Biochemist: The target is the stress responsive alpha-beta barrel domain-containing protein from Vandammella animalimorsus, and the binder is a nanobody.

Target sequence: MQLHIVLMAFHATPSDELQQHIDTAFRRMPALCEGLLRYELVKNHSSTSAQYSHALLSVFASPGHLSAYRVSPEHDALMQLLKPHVREIVVLDTPWPASLSTLPA

Starting nanobody: QVQLVESGGGLVQAGDSLRLSCAASGRDFSRYDMGWFRQAPGKERERVASIDYNGRYTDYADSVKGRFTISRDNAKRTLYLQMNTLKPEDTAVYYCAAANELGDYYWGQGTQVTVSS

In silico complex, binder last:
Amino acid sequence: MQLHIVLMAFHATPSDELQQHIDTAFRRMPALCEGLLRYELVKNHSSTSAQYSHALLSVFASPGHLSAYRVSPEHDALMQLLKPHVREIVVLDTPWPASLSTLPA
Amino acid sequence: QVQLVESGGGLVQAGDSLRLSCAASGRDFSRYDMGWFRQAPGKERERVASIDYNGRYTDYADSVKGRFTISRDNAKRTLYLQMNTLKPEDTAVYYCAAANELGDYYWGQGTQVTVSS
């Protein structure tokens, strides 16, 4: 499994309406992309990195599925929705840590 | 910015092989994941194969698995699709695409592949 995390800084705090459109677009992605096991848009509550107000937390079945996702038209459509609103992103890609598979539910 | 140019398409007979190339211009080819897509007349564009930025990981559509091989040569800035055992159903315009982690996304103009019975 492959862990894919994206921290996002917006130009301005999204309005409630924009936030709902973004949530809907993210929610649709697992049905559109093969091997996309988890796909969660979350809010950042840290005080030292508050400019990155949102994060995508995602898990792919393999690095190959992550690569196919990145070149997909569905991913491009999501990026086009975000582009006018997102000032900066920071990406972490790493193999899924085996230690996380042993944590209680 | 990246420009992508496909070549190698043509008219072939069922059972033949064909190799497509996609030449990339611009910087940082080795930072782009890449894929081949195809679109037949009256149908939606579909993914054929994809490959990560350094060529370690590939993925194939079920319809081409075992017949097609995607590869890349980062020194030559070129993406390839080796198409073996071609069928009439493989007739389409073939496009290469490139995407990086920052959301940059590029397409070529396509090359026609026609497979006669």

How does the starting design sit?

Structural biologist: Every structure and outcome here is a computed prediction, with no laboratory measurement behind it. Numbering runs sequentially along each chain rather than following an antibody scheme. The nanobody lies across the target's helical stretch from P63 to V71. In CDR1, D33 hydrogen-bonds to target S67 and forms a salt bridge with R70. In CDR2, S50 touches target A68, Y57 rests on P63, and D59 sits near the like-charged E34. In CDR3, A99 meets target R70 and V71, E101 and L102 reach strand residues V91 and I89, and Y105 lies against V71, S72 and D76. Framework residues F37 and R47 also touch the target.

Biochemist: The first trial combines S50Q, Y57R, A99V and L102P. What happens?

Structural biologist: The set is predicted to be strongly deleterious. The variant has no reliable placement on the target, so there are no new contacts to read and no single swap to blame. The starting design remains the parent, the version that each new trial builds on and is compared with.

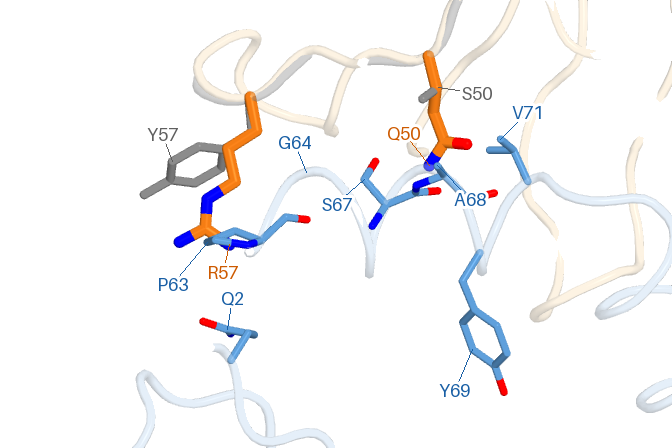
Y57R and S50Q, with the variant laid onto the parent's pose near target P63, S67 and A68; old side chains are gray, new ones orange and target residues blue. Each close-up shows one of several predicted models, with close polar atoms joined by dashes; the text counts only contacts that most of the models share.

Biochemist: What about S50V alone?

Structural biologist: It is predicted to be neutral. Serine touches only target A68, while valine also reaches S67 and V71, and salt bridges appear from binder R47 to target E34 and from binder D104 to target K83. The added contacts bring no clear advantage, and the swap is set aside.

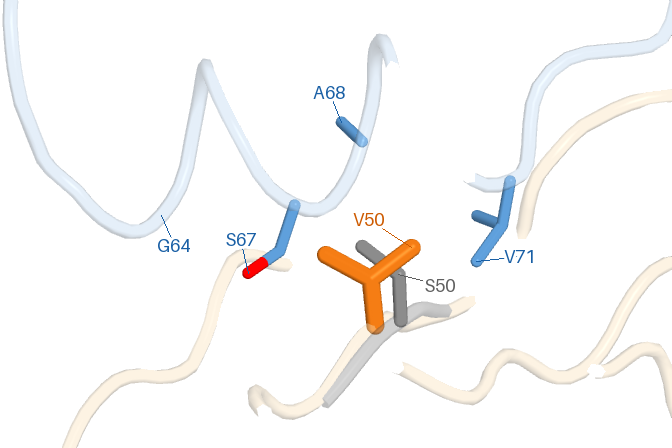
S50V beside target S67, A68 and V71.

Biochemist: And Y57F, in CDR2?

Structural biologist: That comes out ahead in the prediction and becomes the parent. Both rings rest on target P63, so the contacts don't explain the gain. Possibly a hydroxyl with no target partner is a small burden beside a nonpolar proline.

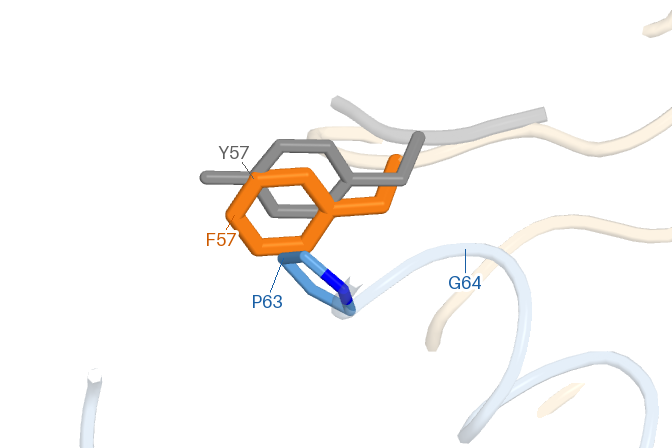
Y57F near target P63 and G64.

Biochemist: How does D33Y fare in CDR1?

Structural biologist: It is predicted to bind more weakly, so D33 stays. Tyrosine still touches target R70 and hydrogen-bonds to it, but the salt bridge is gone, along with the aspartate's bond to S67. The backbone bonds from binder I51 and D52 to that serine also disappear. A short, negative side chain seems better suited to serving both the serine and the arginine.

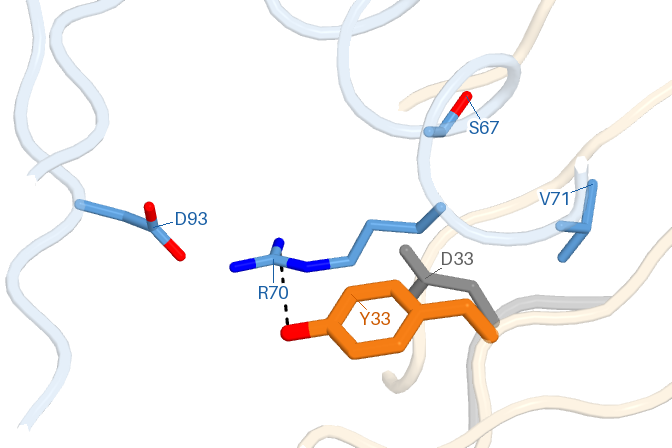
D33Y near target S67, R70 and V71.

Biochemist: Suppose S50V, F57H, D59Y and Y105F go in together.

Structural biologist: The combination is predicted to boost binding, and all four swaps enter the parent. V50 spreads over target S67, A68 and V71, and H57 keeps the contact with P63. Where D59 touches target G64 and A68, Y59 lies against E34, H65 and A68 and hydrogen-bonds to E34. F105 gives up the tyrosine's bond to the target V71 backbone but stays against V71 and D76. Replacing an acid near E34 with a hydrogen-bond donor makes chemical sense, though this trial cannot apportion the credit.

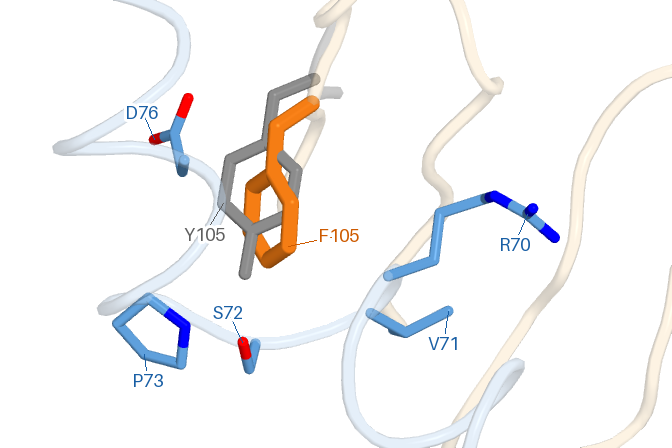
Y105F, one of the four swaps, near target V71, S72 and D76.

Biochemist: What does D52T do?

Structural biologist: The prediction is essentially unchanged, and the parent keeps D52. The aspartate only grazes target S67, and threonine only grazes S67 and P63. This CDR2 position appears to be at the rim of the interface.

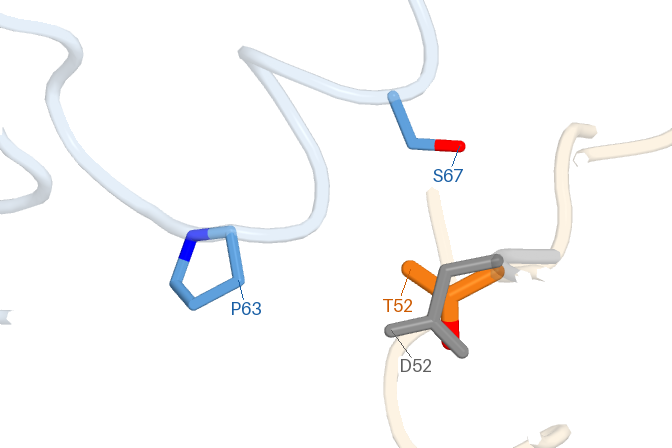
D52T near target P63 and S67.

Biochemist: And the reversal F105Y?

Structural biologist: It is predicted to be neutral, so F105 stays. Tyrosine restores the hydrogen bond to the target V71 backbone and adds contact with P73, while binder R47 loses its bond to the target A68 backbone. The ring that both residues share probably matters more than the hydroxyl.

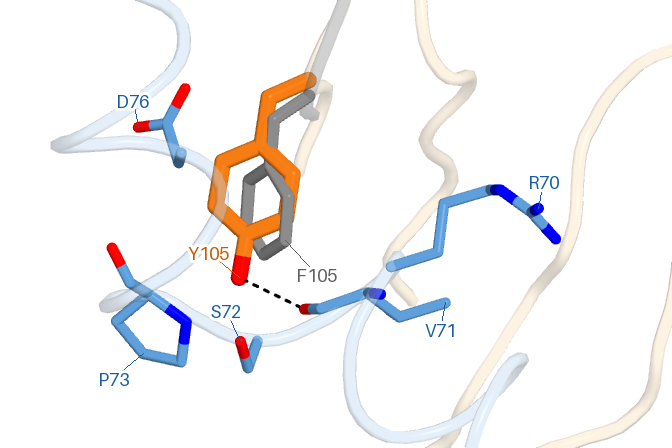
F105Y against target V71, S72, P73 and D76.

Biochemist: E101 sits near the target's D93, another acid. What comes of E101R?

Structural biologist: It comes out behind in the prediction and is dropped. The glutamate is indeed near D93, but it also lies against target R70 and V91. Arginine loses the V91 contact and puts a positive charge beside R70, and binder G103 loses its backbone bond to target K83. The swap seems to trade one repulsion for a more costly one.

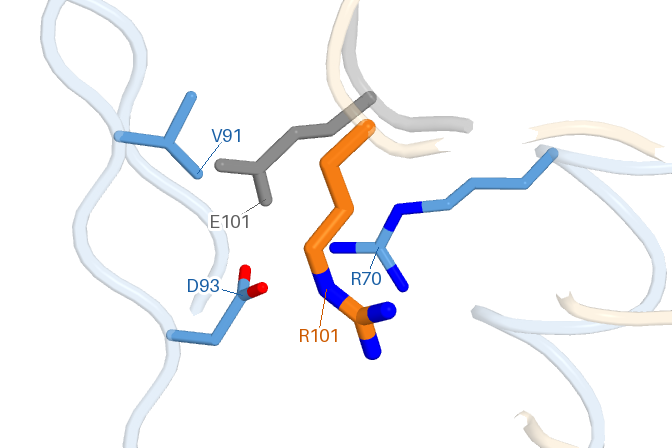
E101R among target R70, V91 and D93.

Biochemist: What about H57F?

Structural biologist: Predicted binding holds steady, and H57 remains. Either ring sits against target P63. That suggests the histidine is not the source of the gain in the set that introduced it.

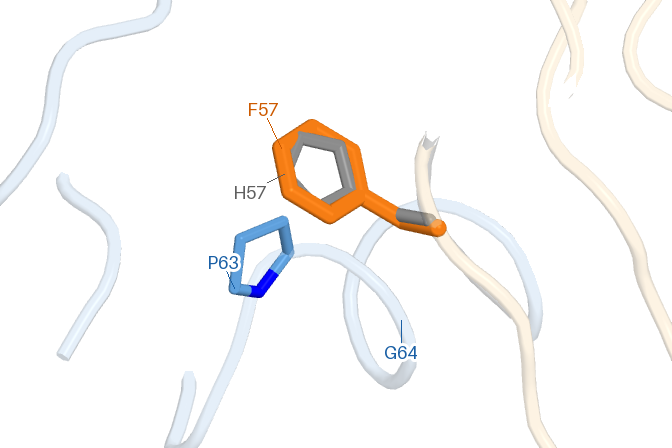
H57F near target P63 and G64.

Biochemist: How about D52A?

Structural biologist: This swap is predicted to be neutral and is not kept. Alanine brushes target S67 just as aspartate does. With threonine also tolerated, the negative charge here looks dispensable.

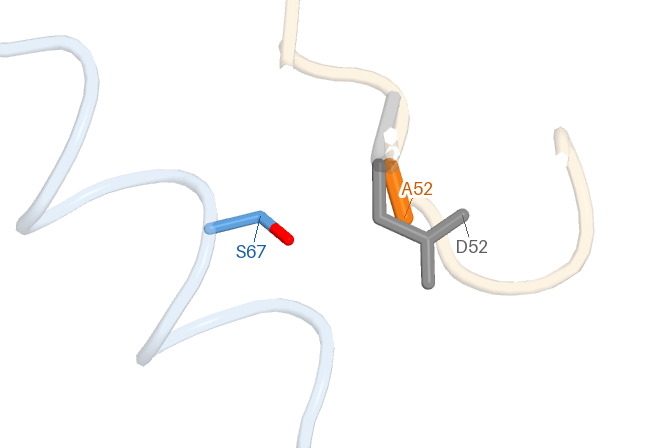
D52A near target S67.

Biochemist: The next trial joins D52K, Y59D, L102D and G103Y. How does it go?

Structural biologist: It is predicted to diminish binding sharply, and the parent stands. K52 brings a positive charge near target R70. D59 touches only G64, losing the tyrosine's contacts with target E34, H65 and A68. D102 leaves target I89 and finds no stable partner. Y103 reaches target M79, K83 and V86 in place of glycine's backbone bond to K83. Several of these changes could hurt, but their effects cannot be separated here.

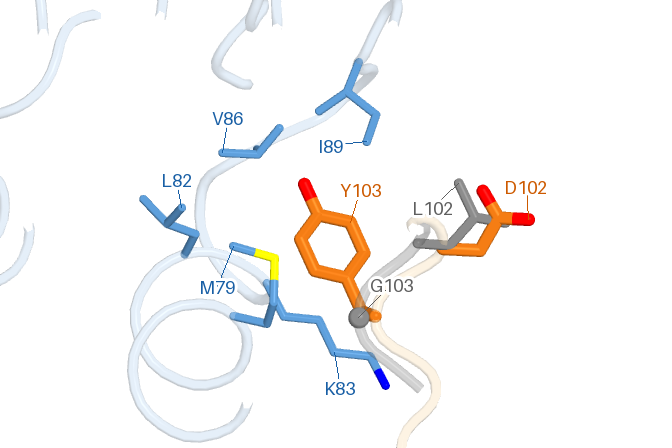
G103Y and L102D near target M79, K83, V86 and I89.

Biochemist: What does L102R do in CDR3?

Structural biologist: It makes no real difference to the prediction, so L102 stays. Leucine rests against target I89, whereas arginine gives that up and just brushes K83. The hydrophobic contact with I89 apparently contributes little.

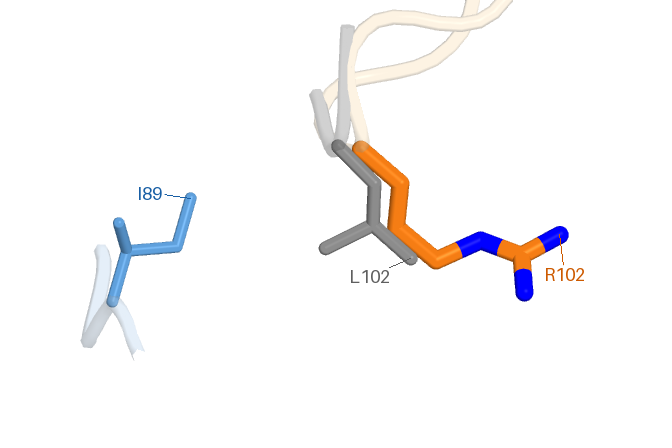
L102R near target I89.

Biochemist: And D33E, G35L, Y59F and D104V together?

Structural biologist: They come out far behind in the prediction and are discarded. No dependable pose emerges. In the parent, D33 engages target S67 and R70, G35 lies just within reach of V71, Y59 bonds to E34, and D104 pairs with K83. The set alters those polar groups and adds bulk at a glycine, but which change matters is unresolved.

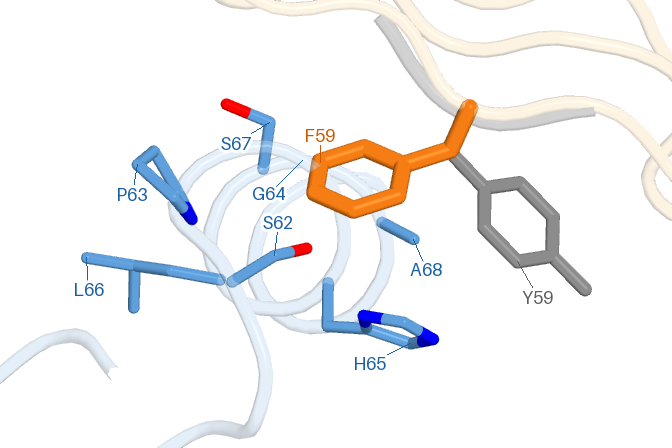
Y59F, with the variant laid onto the parent's pose near target G64, H65 and A68.

Biochemist: What about L102F?

Structural biologist: It is predicted to be neutral and is left out. Phenylalanine touches target I89 as leucine does. The loop's polar contacts shift, with binder E101 gaining a salt bridge to target R70 and binder D104 losing its own to K83. A larger hydrophobe seems to offer nothing extra here.

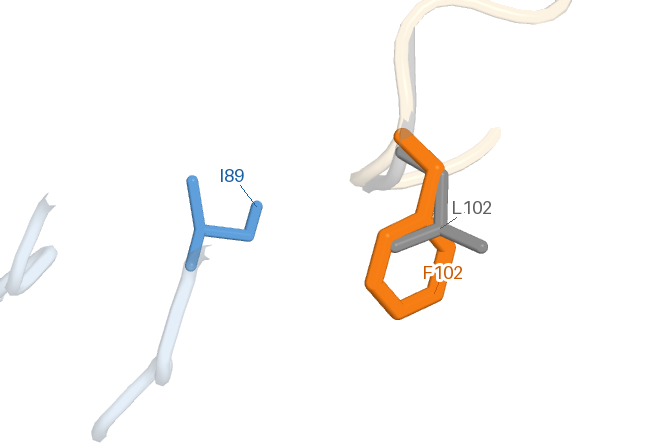
L102F beside target I89.

Biochemist: How does G103Y do by itself?

Structural biologist: It is predicted to bind more tightly and joins the parent. Glycine offers only a backbone hydrogen bond to target K83. Tyrosine lies against M79 and K83, and its backbone bonds to Q80. The ring probably covers nonpolar surface on the methionine and the lysine's long side chain, enough to outweigh the lost salt bridge between binder D104 and target K83. The same swap is in the D52K set that falls far behind, so a poor combination can hide a useful change.

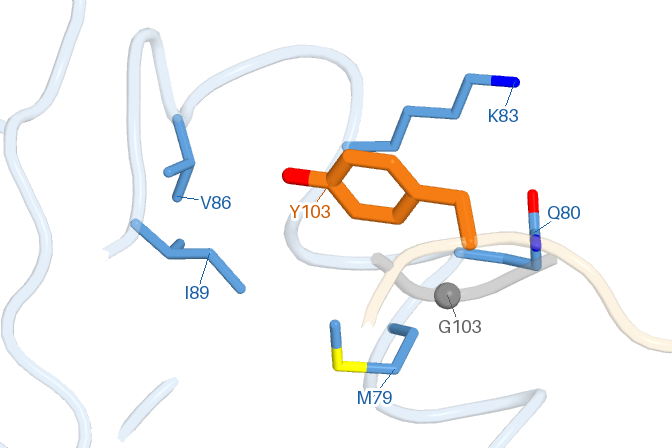
G103Y against target M79, Q80 and K83.

Biochemist: What happens with D33G, Y59S, E101K and F105M?

Structural biologist: The group is predicted to be heavily deleterious, and none of it carries forward. The nanobody cannot be placed with any certainty. The swaps remove both acids beside target R70, the ring near E34 and the ring over V71, S72 and D76. The charge reversal resembles E101R, but it cannot be singled out.

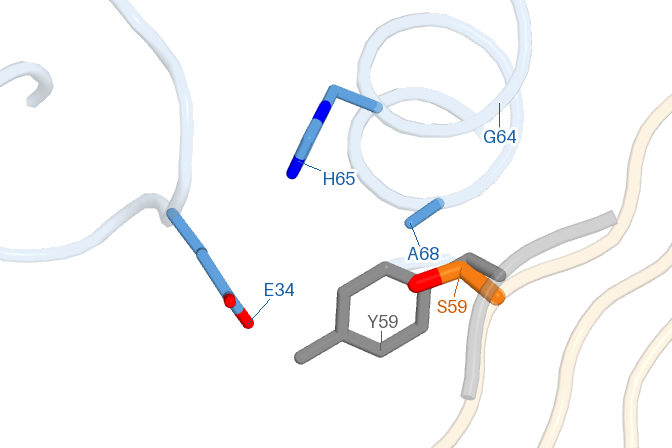
Y59S near target E34, G64, H65 and A68.

Biochemist: And Y59N alone?

Structural biologist: Binding is predicted to stay about level, and Y59 is retained. Asparagine touches target G64 and A68 but loses E34 and H65, while binder R47 picks up a salt bridge to E34, perhaps compensating. So the tyrosine is not essential. Avoiding a negative charge near E34 may matter more, although D59Y is never tested alone.

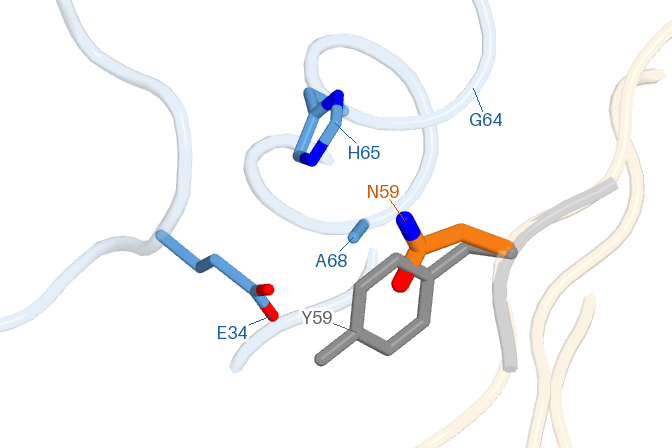
Y59N near target E34, G64, H65 and A68.

Biochemist: What does A99P do in CDR3?

Structural biologist: It is predicted to bind far more weakly, so A99 stays. Proline touches the same target residues, R70 and V71, but binder E101 loses contact with R70 and Y103 with M79. Proline restricts the backbone and lacks an amide hydrogen, so it may disturb the way the loop presents those residues.

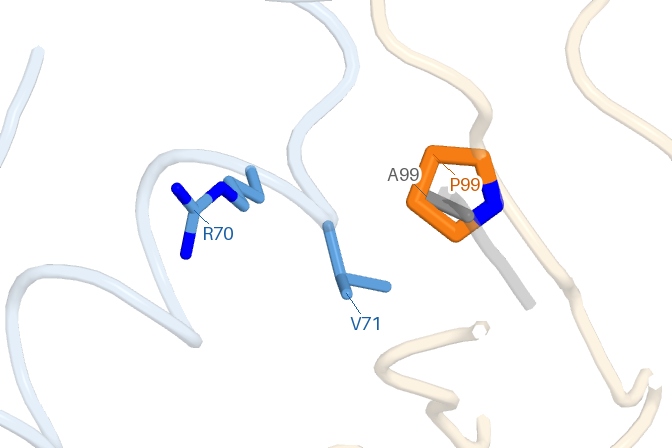
A99P beside target R70 and V71.

Biochemist: And F105A?

Structural biologist: That is predicted to diminish binding and is not adopted. Phenylalanine covers target V71, S72 and D76, but alanine reaches only D76, and binder A99 and E101 both lose contact with target R70. Since tyrosine does as well as phenylalanine, the likely need is a ring large enough to cover this patch and support the loop.

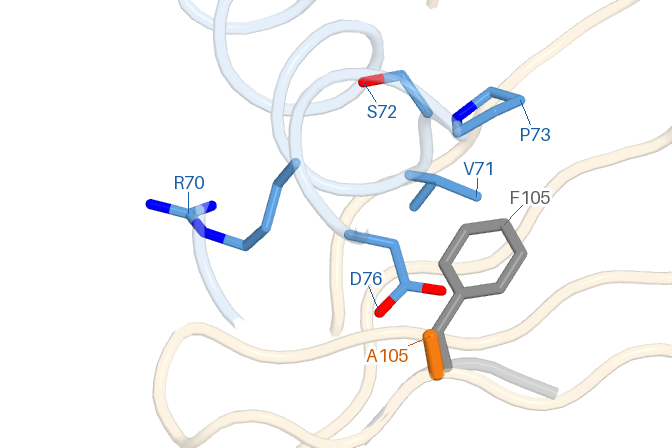
F105A near target R70, V71, S72 and D76.

Biochemist: Which design is best overall?

Structural biologist: The one carrying S50V, Y57H, D59Y, G103Y and Y105F. It comes out far ahead of the start in the prediction, and its interface is modelled with confidence.

Final nanobody: QVQLVESGGGLVQAGDSLRLSCAASGRDFSRYDMGWFRQAPGKERERVAVIDYNGRHTYYADSVKGRFTISRDNAKRTLYLQMNTLKPEDTAVYYCAAANELYDFYWGQGTQVTVSS

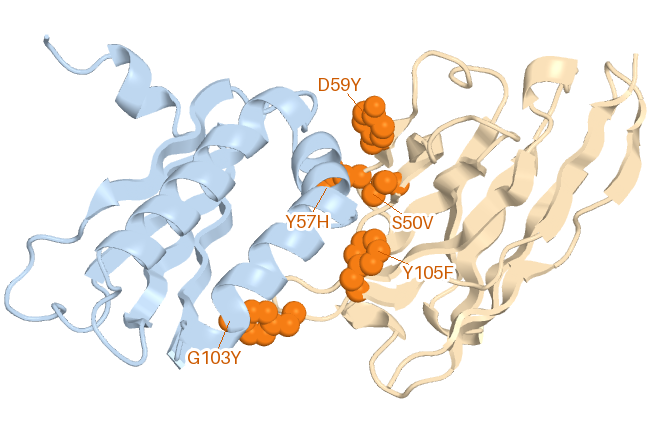
The whole final complex, with the target pale blue, the binder pale orange and the side chains that differ from the start as orange spheres.

Biochemist: So what does this target want from a binder?

Structural biologist: The predictions favor a binder centered on target S67, A68, R70 and V71. They favor aspartate at binder position 33 to engage S67 and R70, alanine at 99, and glutamate over arginine at 101. They also favor aromatic rings in CDR3: tyrosine at 103 against target M79 and K83, and phenylalanine or tyrosine at 105 over V71, S72 and D76. Framework F37, R47 and W107 complete that surface, touching target A68, V71 and P73.

In CDR2, phenylalanine or histidine at 57 suits target P63, tyrosine or asparagine serves at 59, and serine or valine fits at 50. Positions 52 and 102 tolerate the single swaps tried but gain nothing from them. The predictions argue against proline at 99, trimming 105 to alanine, replacing the acid at 33 with tyrosine, and placing a positive charge beside target R70. More tentatively, they argue against an acid at 59, close to target E34.